# Fitting a nanobody to the loops of a HIT domain protein

A proline sits in a loop of our target, a HIT domain-containing protein from the Patescibacteria group, offering a small nonpolar ring for a binder to grip. Around it lie isoleucines, a few charged side chains and a short helix. Our binder is a nanobody, with both chains numbered sequentially rather than by an antibody scheme. All structures and binding effects here are model predictions, and experiments might show something different.

Target sequence: MENCIFCKIVKKEIPCVKVYEDENFLAFLDIEPVMDGHLLIIPKEHVVWMQDAEDETISEIFKLSKKLMHAQKISLGCDYVVISVVGKDVPHFHVHLIPRLLNDKFSNWPTKKYQGEEANKIAEKISSAL

Starting nanobody: QVQLQESGGGLVQAGGSLRLSCAASGSVSSIIVMGWYRQAPGKEREFVAGIFEYGIIVYADSVKGRFTISRDNDTVYLQMNSLKPEDTAVYYCAAFLVNREEGGRVETYWGQGTQVTVSS

Backbone model:
């Protein structure tokens, strides 16, 4: 995609701090990391959401995530790695790998509570669209 | 709305040095990376060096150890040492802006280019 920053990085039009590359995937450092070693993994092919990607792409990016998590634990000494798929910032499917320590100071997700029949209605809406 | 002005090109003997400058003006606070690209006659434009807003620096393999990128406010410099005839090209400054509220849309700005000629 012509104006996608990740597509430009894949084409080497915009630089990145590369960690891994193969025929179908690129992994590089997030320039505004949550923690040192925060990686982004992208397919080279432009797809916007995970649910729009081919099944093979989804399978392979998670296998690659496992390999990169191992490398992060060995090299950075983190306790675990958070994997996250978020899409609001860049409309190009990307997987975050965020090194974490068990006792780090980062907070949990904000949460809410359901009221009345909200949970049952939402569950039905999702189930009905399957 | 970014304008880029390069300077510092010229003719130099192999093994010599040049320093390029790129002054950015306009909406410069939105720039995430500034860099240098070059284009030799009949070739595609290629990346040379880049500097991110947080100071991360990236070089093309062909120039590592010979070129140094640096930044002073809104001006980016490229110190080019140990120049080779194959470094002959028009050098362009580029600035990349990302609009995070519009899905990471990239806006790209180019300078007019400055000629670097390295004679053997």
């Amino acid at each position: 995609m012509e104006n996608c920053i990740f597509c430009k990085i894949v084409k080497k039009e915009i630089p990145c701090v590369k960690v891994y590359e193969d025929e179908n995937f690129l992994a590089f450092l997030d320039i505004e990391p949550v923690m040192d070693g925060h990686l982004l993994i992208i397919p080279k092919e432009h797809v916007v959401w995970m649910q729009d990607a081919e099944d093979e792409t989804i399978s392979e990016i998670f296998k690659l995530s496992k390999k990169l998590m191992h490398a992060q634990k060995i090299s950075l000494g983190c306790d675990y790695v958070v994997i996250s798929v978020v899409g609001k910032d860049v409309p190009h499917f990307h997987v975050h790998l965020i090194p974490r320590l068990l006792n780090d100071k980062f907070s949990n997700w904000p949460t809410k509570k359901y009221q009345g029949e909200e949970a049952n209605k939402i569950a039905e809406k999702i189930s009905s669209a399957l | 709305q970014v304008q880029l002005q390069e300077s510092g090109g010229g003719l130099v003997q192999a093994g010599g040095s040049l320093r390029l400058s790129c002054a950015a003006s306009g909406s410069v606070s939105s720039i995430i990376v500034m860099g240098w690209y070059r284009q030799a006659p009949g070739k595609e434009r290629e990346f040379v060096a880049g500097i991110f807003e947080y100071g991360i620096i990236v070089y093309a393999d062909s120039v590592k150890g010979r070129f140094t990128i640096s930044r002073d406010n809104d001006t980016v410099y490229l110190q080019m040492n140990s120049l080779k005839p194959e470094d002959t090209a028009v050098y362009y400054c580029a600035a990349f802006l990302v609009n995070r509220e519009e899905g990471g849309r990239v806006e790209t700005y180019w300078g007019q280019g400055t000629q670097v000629t390295v004679s053997s």

The proline is the target's Pro15, and the nanobody covers it with Phe47, Phe52 and Val58. Each step makes one or more swaps in the template, the best design so far, and is judged against it.

## Around the target's proline and helix

What happens with Ile32Val, Gly103Phe and Gly104Asp together? Ile32, in CDR1, grazes the target's Ile5. In CDR3, Gly103 skims the target loop from Lys88 to Pro91, and Gly104 makes a backbone hydrogen bond with its Asp89. Computed binding goes down sharply, and no reliable pose emerges. An aspartate beside Asp89 may be repelled, but any of the swaps could be responsible.

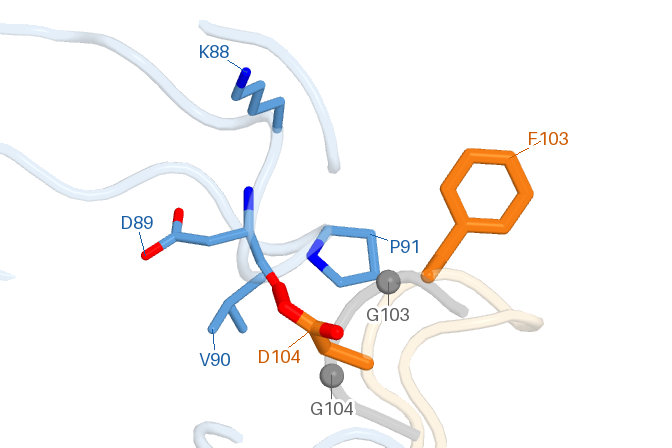
Gly104Asp and Gly103Phe near the target's Lys88, Asp89, Val90 and Pro91, with old side chains in gray, new ones in orange and target residues in blue. Only one of the repeated predictions is pictured each time, with dashes for its possible hydrogen bonds; the text goes by what most predictions agree on, which may be fewer bonds.

How does Val58Leu fare alone? Val58, in CDR2, rests against the target's Pro15. The swap is predicted to be very damaging, leaving the nanobody without a convincing placement. Leucine is also nonpolar, but it is longer and branches farther from the backbone, so shape probably matters here.

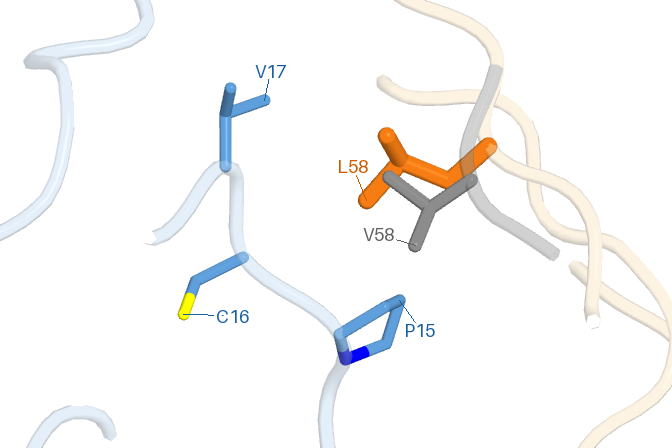
Val58Leu beside the target's Pro15, Cys16 and Val17.

What about Phe52Ser, Tyr54Glu and Val106Gln? Phe52 covers the target's Pro15 and Ile31, while Tyr54 leans on its Glu32 and hydrogen bonds to it. Val106 nestles against the target's Ile5, Lys8 and Ile14, with a backbone bond to Asn3. This variant scores far below the template, and its pose is uncertain. Losing nonpolar surface while placing an acid near Glu32 is a plausible cause.

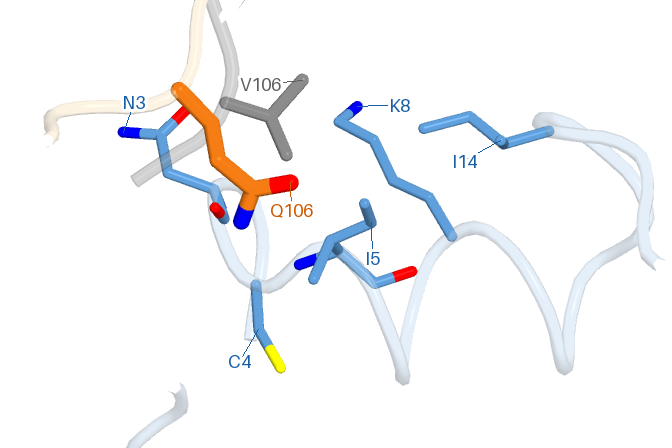
Val106Gln, laid onto the earlier pose, with the target's Asn3, Cys4, Ile5, Lys8 and Ile14.

Can the interface take Val58Tyr, Gly104His and Val106Lys? The old residues meet the target at Pro15, Asp89 and the patch around Ile5, respectively. The variant is predicted to bind much more weakly, again with no trustworthy pose. Tyrosine may crowd the proline, and lysine would bring a positive charge close to the target's Lys8, though these effects cannot be separated.

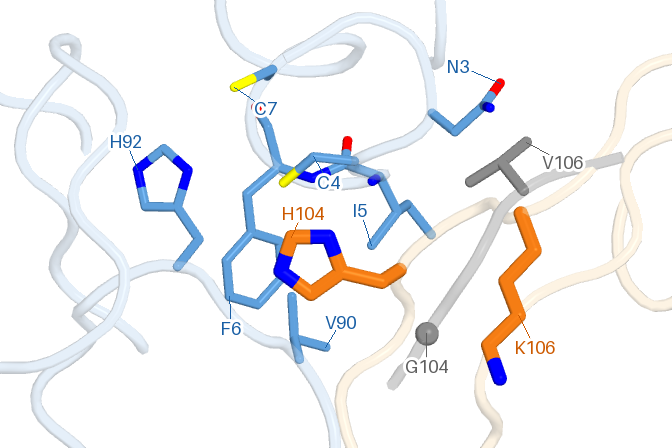
Val106Lys and Gly104His, laid onto the earlier pose, near the target's Asn3 to Cys7, Val90 and His92.

What does Ile32Phe do by itself? The nanobody's Ile32 only just reaches the target's Ile5. Computed binding goes up, and this design becomes the template. Phe32 lies against both Ile5 and Ile14 of the target, suggesting that the ring fills a nonpolar gap that isoleucine leaves open.

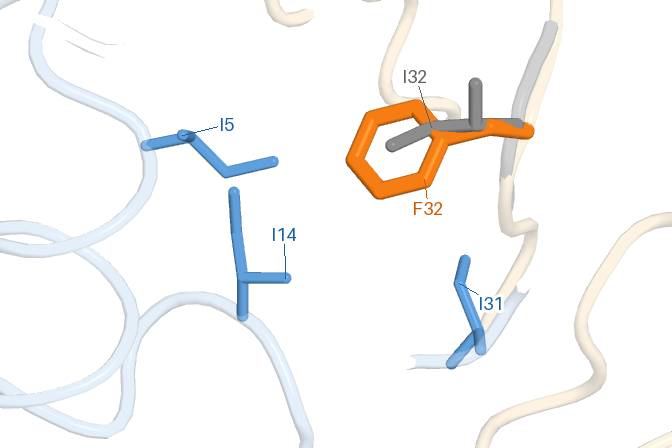
Ile32Phe among the target's Ile5, Ile14 and Ile31.

## The acidic edge and neighboring contacts

What follows from Tyr54Asn and Arg100Tyr? Both old residues engage the target's Glu32, Tyr54 through a hydrogen bond and Arg100 through a salt bridge. The pair is predicted to be advantageous and is carried forward. Asn54 hydrogen bonds to the backbone of the target's Ile31, and Tyr100 settles against its Asp89 and Val90. The nanobody's Phe32 shifts from Ile14 to Ile31, while its Val98 and the backbone of Gly104 pick up Ile5. These gains seem to outweigh the lost bonds to Glu32.

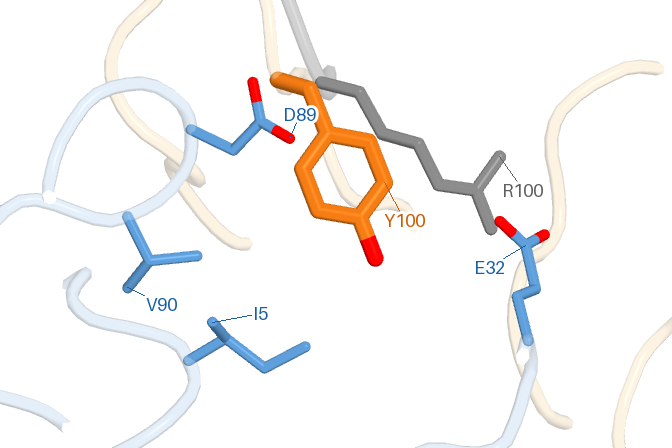
Arg100Tyr with the target's Ile5, Glu32, Asp89 and Val90.

How do Phe96Tyr, Gly104Asn and Thr108Arg play out in CDR3? Phe96 lies on the target's Glu13 and Ile14, Gly104 bonds to the backbone of Ile5, and Thr108 brushes Lys8. Together the swaps are predicted to diminish binding greatly, and the model finds no dependable pose. A buried hydroxyl or an arginine facing Lys8 could be costly, but the culprit is unknown.

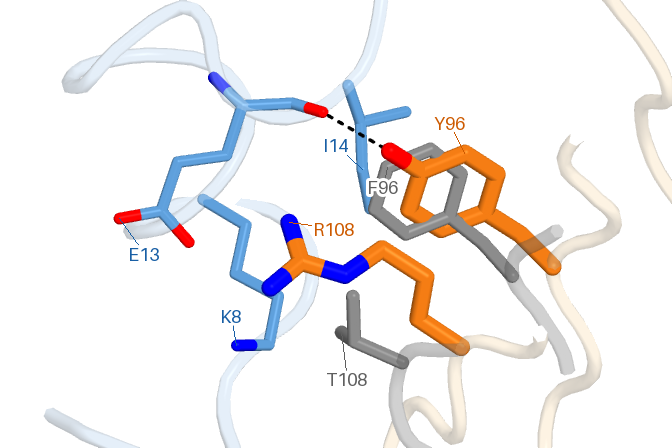
Phe96Tyr and Thr108Arg beside the target's Lys8, Glu13 and Ile14.

What if Tyr100Arg restores the original residue? Tyr100 sits against the target's Asp89 and Val90. The reversal is predicted to be tolerated, with essentially no change, so the template keeps tyrosine. Arg100 only skirts the target's Glu32 and Asp89, and the nanobody's Phe32 moves from Ile31 back to Ile14. Since either residue serves here, the earlier gain probably comes from Tyr54Asn.

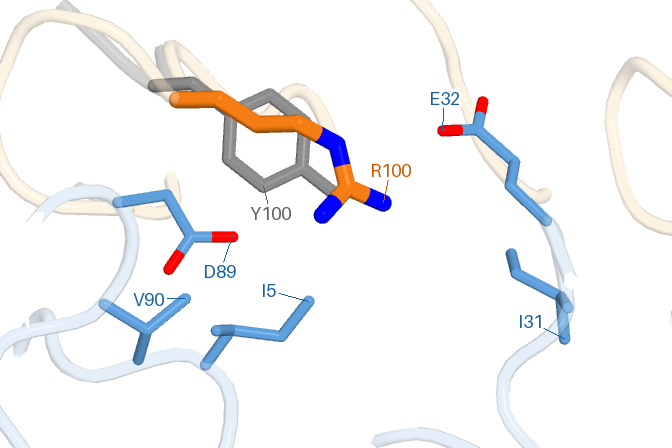
Tyr100Arg with the target's Ile5, Ile31, Glu32, Asp89 and Val90.

How does CDR2 respond to Ile56Thr and Val58Ile? Ile56 presses on the target's Ile31, and Val58 now touches both Pro15 and Cys16. The variant scores below the template. Ile58 extends to the target's Val17, but Thr56 nearly loses Ile31. In CDR3, Val98 and Gly104 let go of Ile5, and Tyr100 leaves Val90. A larger residue at 58 may nudge the nanobody out of position, although the smaller, more polar threonine could equally be at fault.

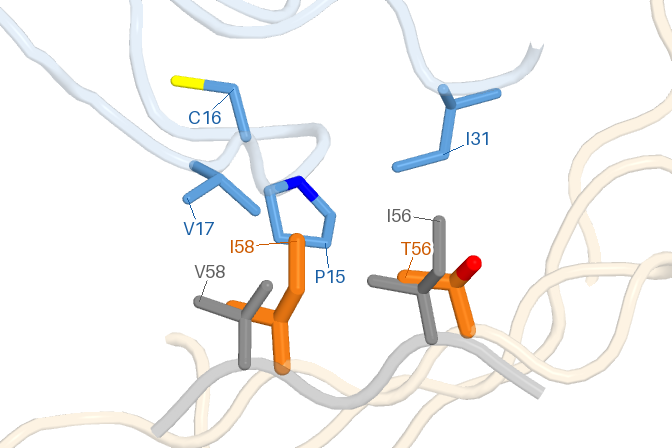
Val58Ile and Ile56Thr against the target's Pro15, Cys16, Val17 and Ile31.

What comes of Glu53Tyr with Arg105Lys? Glu53 has no stable contact, though in the starting model it lies near the target's like-charged Glu32. Arg105 rests on the target's Asn3. This design is predicted to bind more tightly and takes over as the template. Tyr53 leans on Glu32 and hydrogen bonds to it, while Lys105 keeps the Asn3 contact. Trading an acid for a hydrogen bond donor is the likelier explanation, but neither swap is tested alone.

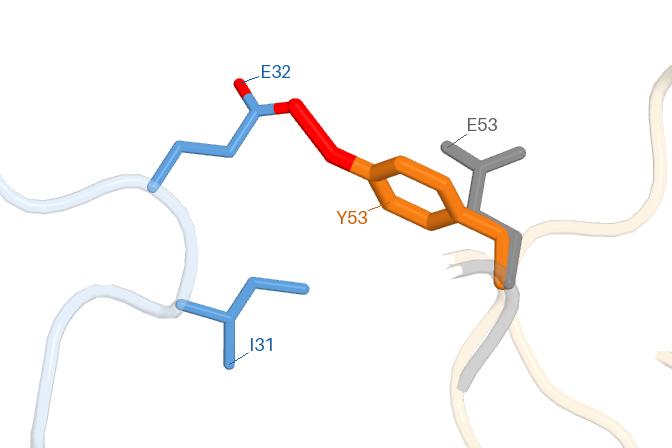
Glu53Tyr beside the target's Ile31 and Glu32.

## Between the target's Ile5 and Val90

Where do Asn99Asp, Tyr100Arg and Gly104Trp lead? Asn99 has no lasting target contact, Tyr100 touches the target's Val90, and Gly104 makes backbone bonds with its Ile5 and Asp89. The combination is predicted to boost binding, and all three swaps join the template. Trp104 spans the target's Ile5, Asp89 and Val90, and Arg100 forms a salt bridge with Glu32. Asp99 finds no partner, and the nanobody's Val98 loses Ile5. The broad indole ring may bridge nonpolar surfaces better than the smaller, polar replacements tried earlier, though the salt bridge may share the credit.

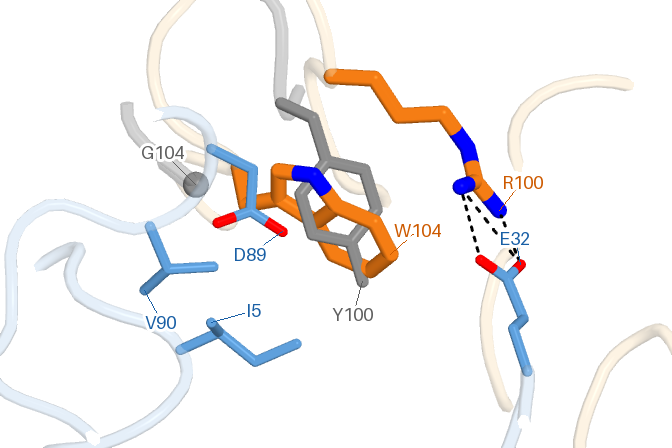
Gly104Trp and Tyr100Arg with the target's Ile5, Glu32, Asp89 and Val90.

What is the effect of Gly103Pro next door? Gly103 passes lightly over the target's Asp89, Val90 and Pro91. Computed binding goes down. Pro103 makes no steady contact, and although Trp104 gains the target's Cys4 and a backbone bond to Ile5, Arg100 loses its salt bridge. The nanobody's Val33 also slips off Pro15, and its Phe32 trades Ile31 for Ile14. Proline restricts the backbone, so it probably reshapes a loop that benefits from glycine's freedom.

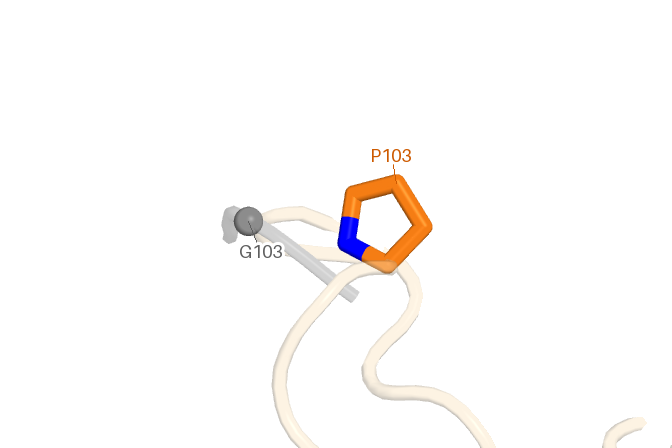
Gly103Pro, with the old binder laid onto the new pose and no target residue near enough to draw.

## The aromatic contacts

How do Phe52Asn, Trp104Tyr and Lys105Glu compare? Phe52 covers the target's Pro15 and Ile31, Trp104 links Ile5 with Asp89 and Val90, and Lys105 touches Asn3. The variant scores far below the template. Asn52 loses Pro15 and hardly reaches Ile31, Tyr104 gives up Ile5, and Glu105 stays on Asn3. Reduced nonpolar coverage is the likely problem, though the charge reversal may contribute.

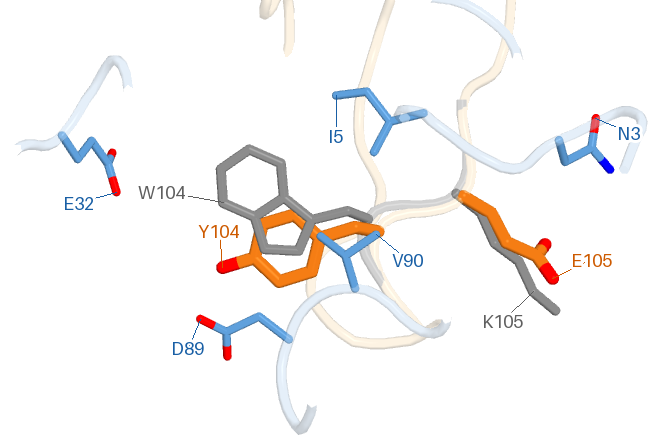
Trp104Tyr and Lys105Glu near the target's Asn3, Ile5, Glu32, Asp89 and Val90.

What do Phe32Trp, Gly50Asn and Tyr53Asp bring? The nanobody's Phe32 contacts the target's Ile5 and Ile31, Gly50 grazes Pro15, and Tyr53 bonds to Glu32. The set is predicted to be strongly damaging. Trp32 holds only Ile5, Asn50 meets Pro15 while Val33 loses it, and Asp53 puts a negative charge beside Glu32. Trp104 gains contact with Glu32 and Val106 a backbone bond to Asn3, apparently too little to offset the probable repulsion and altered packing.

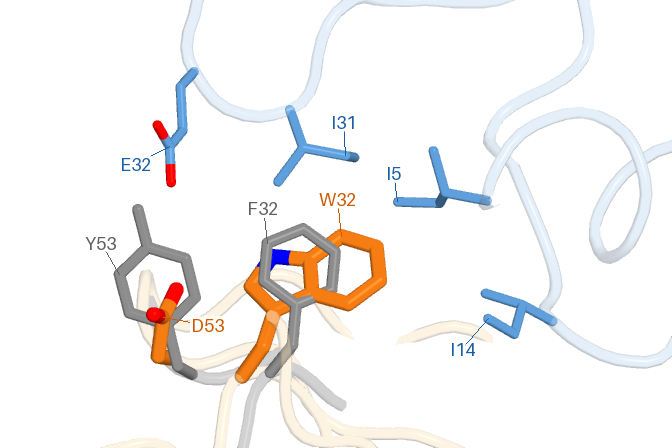
Phe32Trp and Tyr53Asp with the target's Ile5, Ile14, Ile31 and Glu32.

What about Tyr53Trp and Asn54Gly? Tyr53 hydrogen bonds to the target's Glu32, and Asn54 to the backbone of its Ile31. This version is predicted to bind more weakly. Neither new residue holds a steady contact, and the nanobody's Val33 and Tyr37 lose their packing against Pro15 and Glu13. Removing these hydrogen bonds probably loosens the fit beyond CDR2.

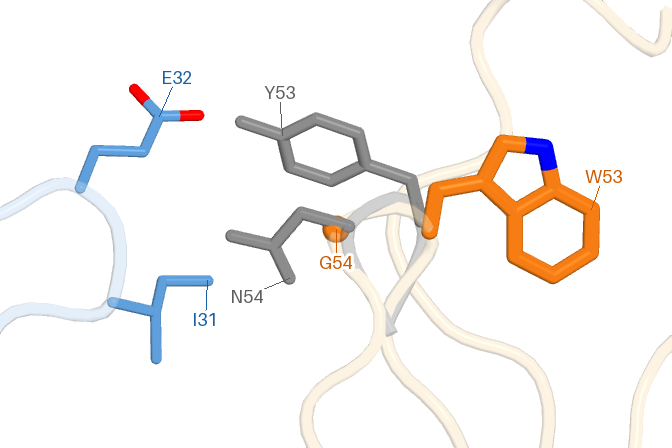
Tyr53Trp and Asn54Gly beside the target's Ile31 and Glu32.

## What this target wants

The best design carries Ile32Phe, Glu53Tyr, Tyr54Asn, Asn99Asp, Gly104Trp and Arg105Lys, with position 100 back to arginine. It scores far above the starting nanobody, and its interface is modelled with confidence.

Final nanobody: QVQLQESGGGLVQAGGSLRLSCAASGSVSSIFVMGWYRQAPGKEREFVAGIFYNGIIVYADSVKGRFTISRDNDTVYLQMNSLKPEDTAVYYCAAFLVDREEGWKVETYWGQGTQVTVSS

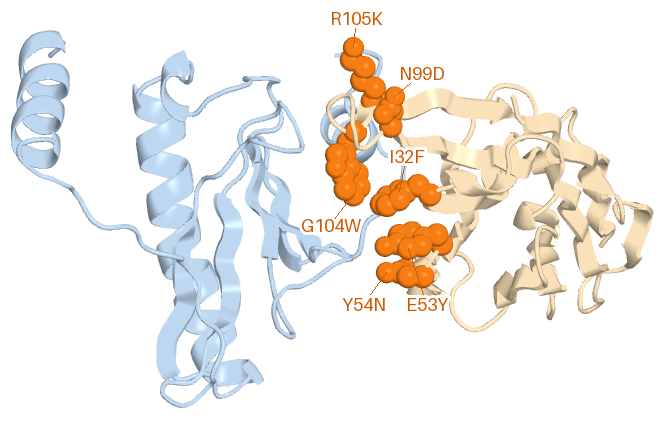
The final complex, with the target in pale blue, the nanobody in pale orange and side chains that differ from the start as orange spheres.

The predictions favor closely fitted nonpolar side chains at the center. The nanobody's Val33, Phe47, Phe52 and Val58 surround the target's Pro15, while Phe32, Phe52 and Ile56 cover its Ile31. Val106 and Phe96 meet the target's Ile14, and Trp104 reaches from its Ile5 to Val90. Single swaps support phenylalanine at 32, valine at 58 and glycine at 103, whereas most other preferences rest on grouped swaps.

At the edges, the models favor well-placed hydrogen bond donors: Tyr53 for the target's Glu32, Asn54 for the backbone of Ile31 and Tyr37 for the backbone of Glu13. Arg100 can add a salt bridge to Glu32, though tyrosine does about as well in the one direct comparison.

The predictions argue against acids facing the target's Glu32 or Asp89, polar replacements for the nanobody's Phe52 or Val106, anything larger than valine at 58, and a rigid proline at 103.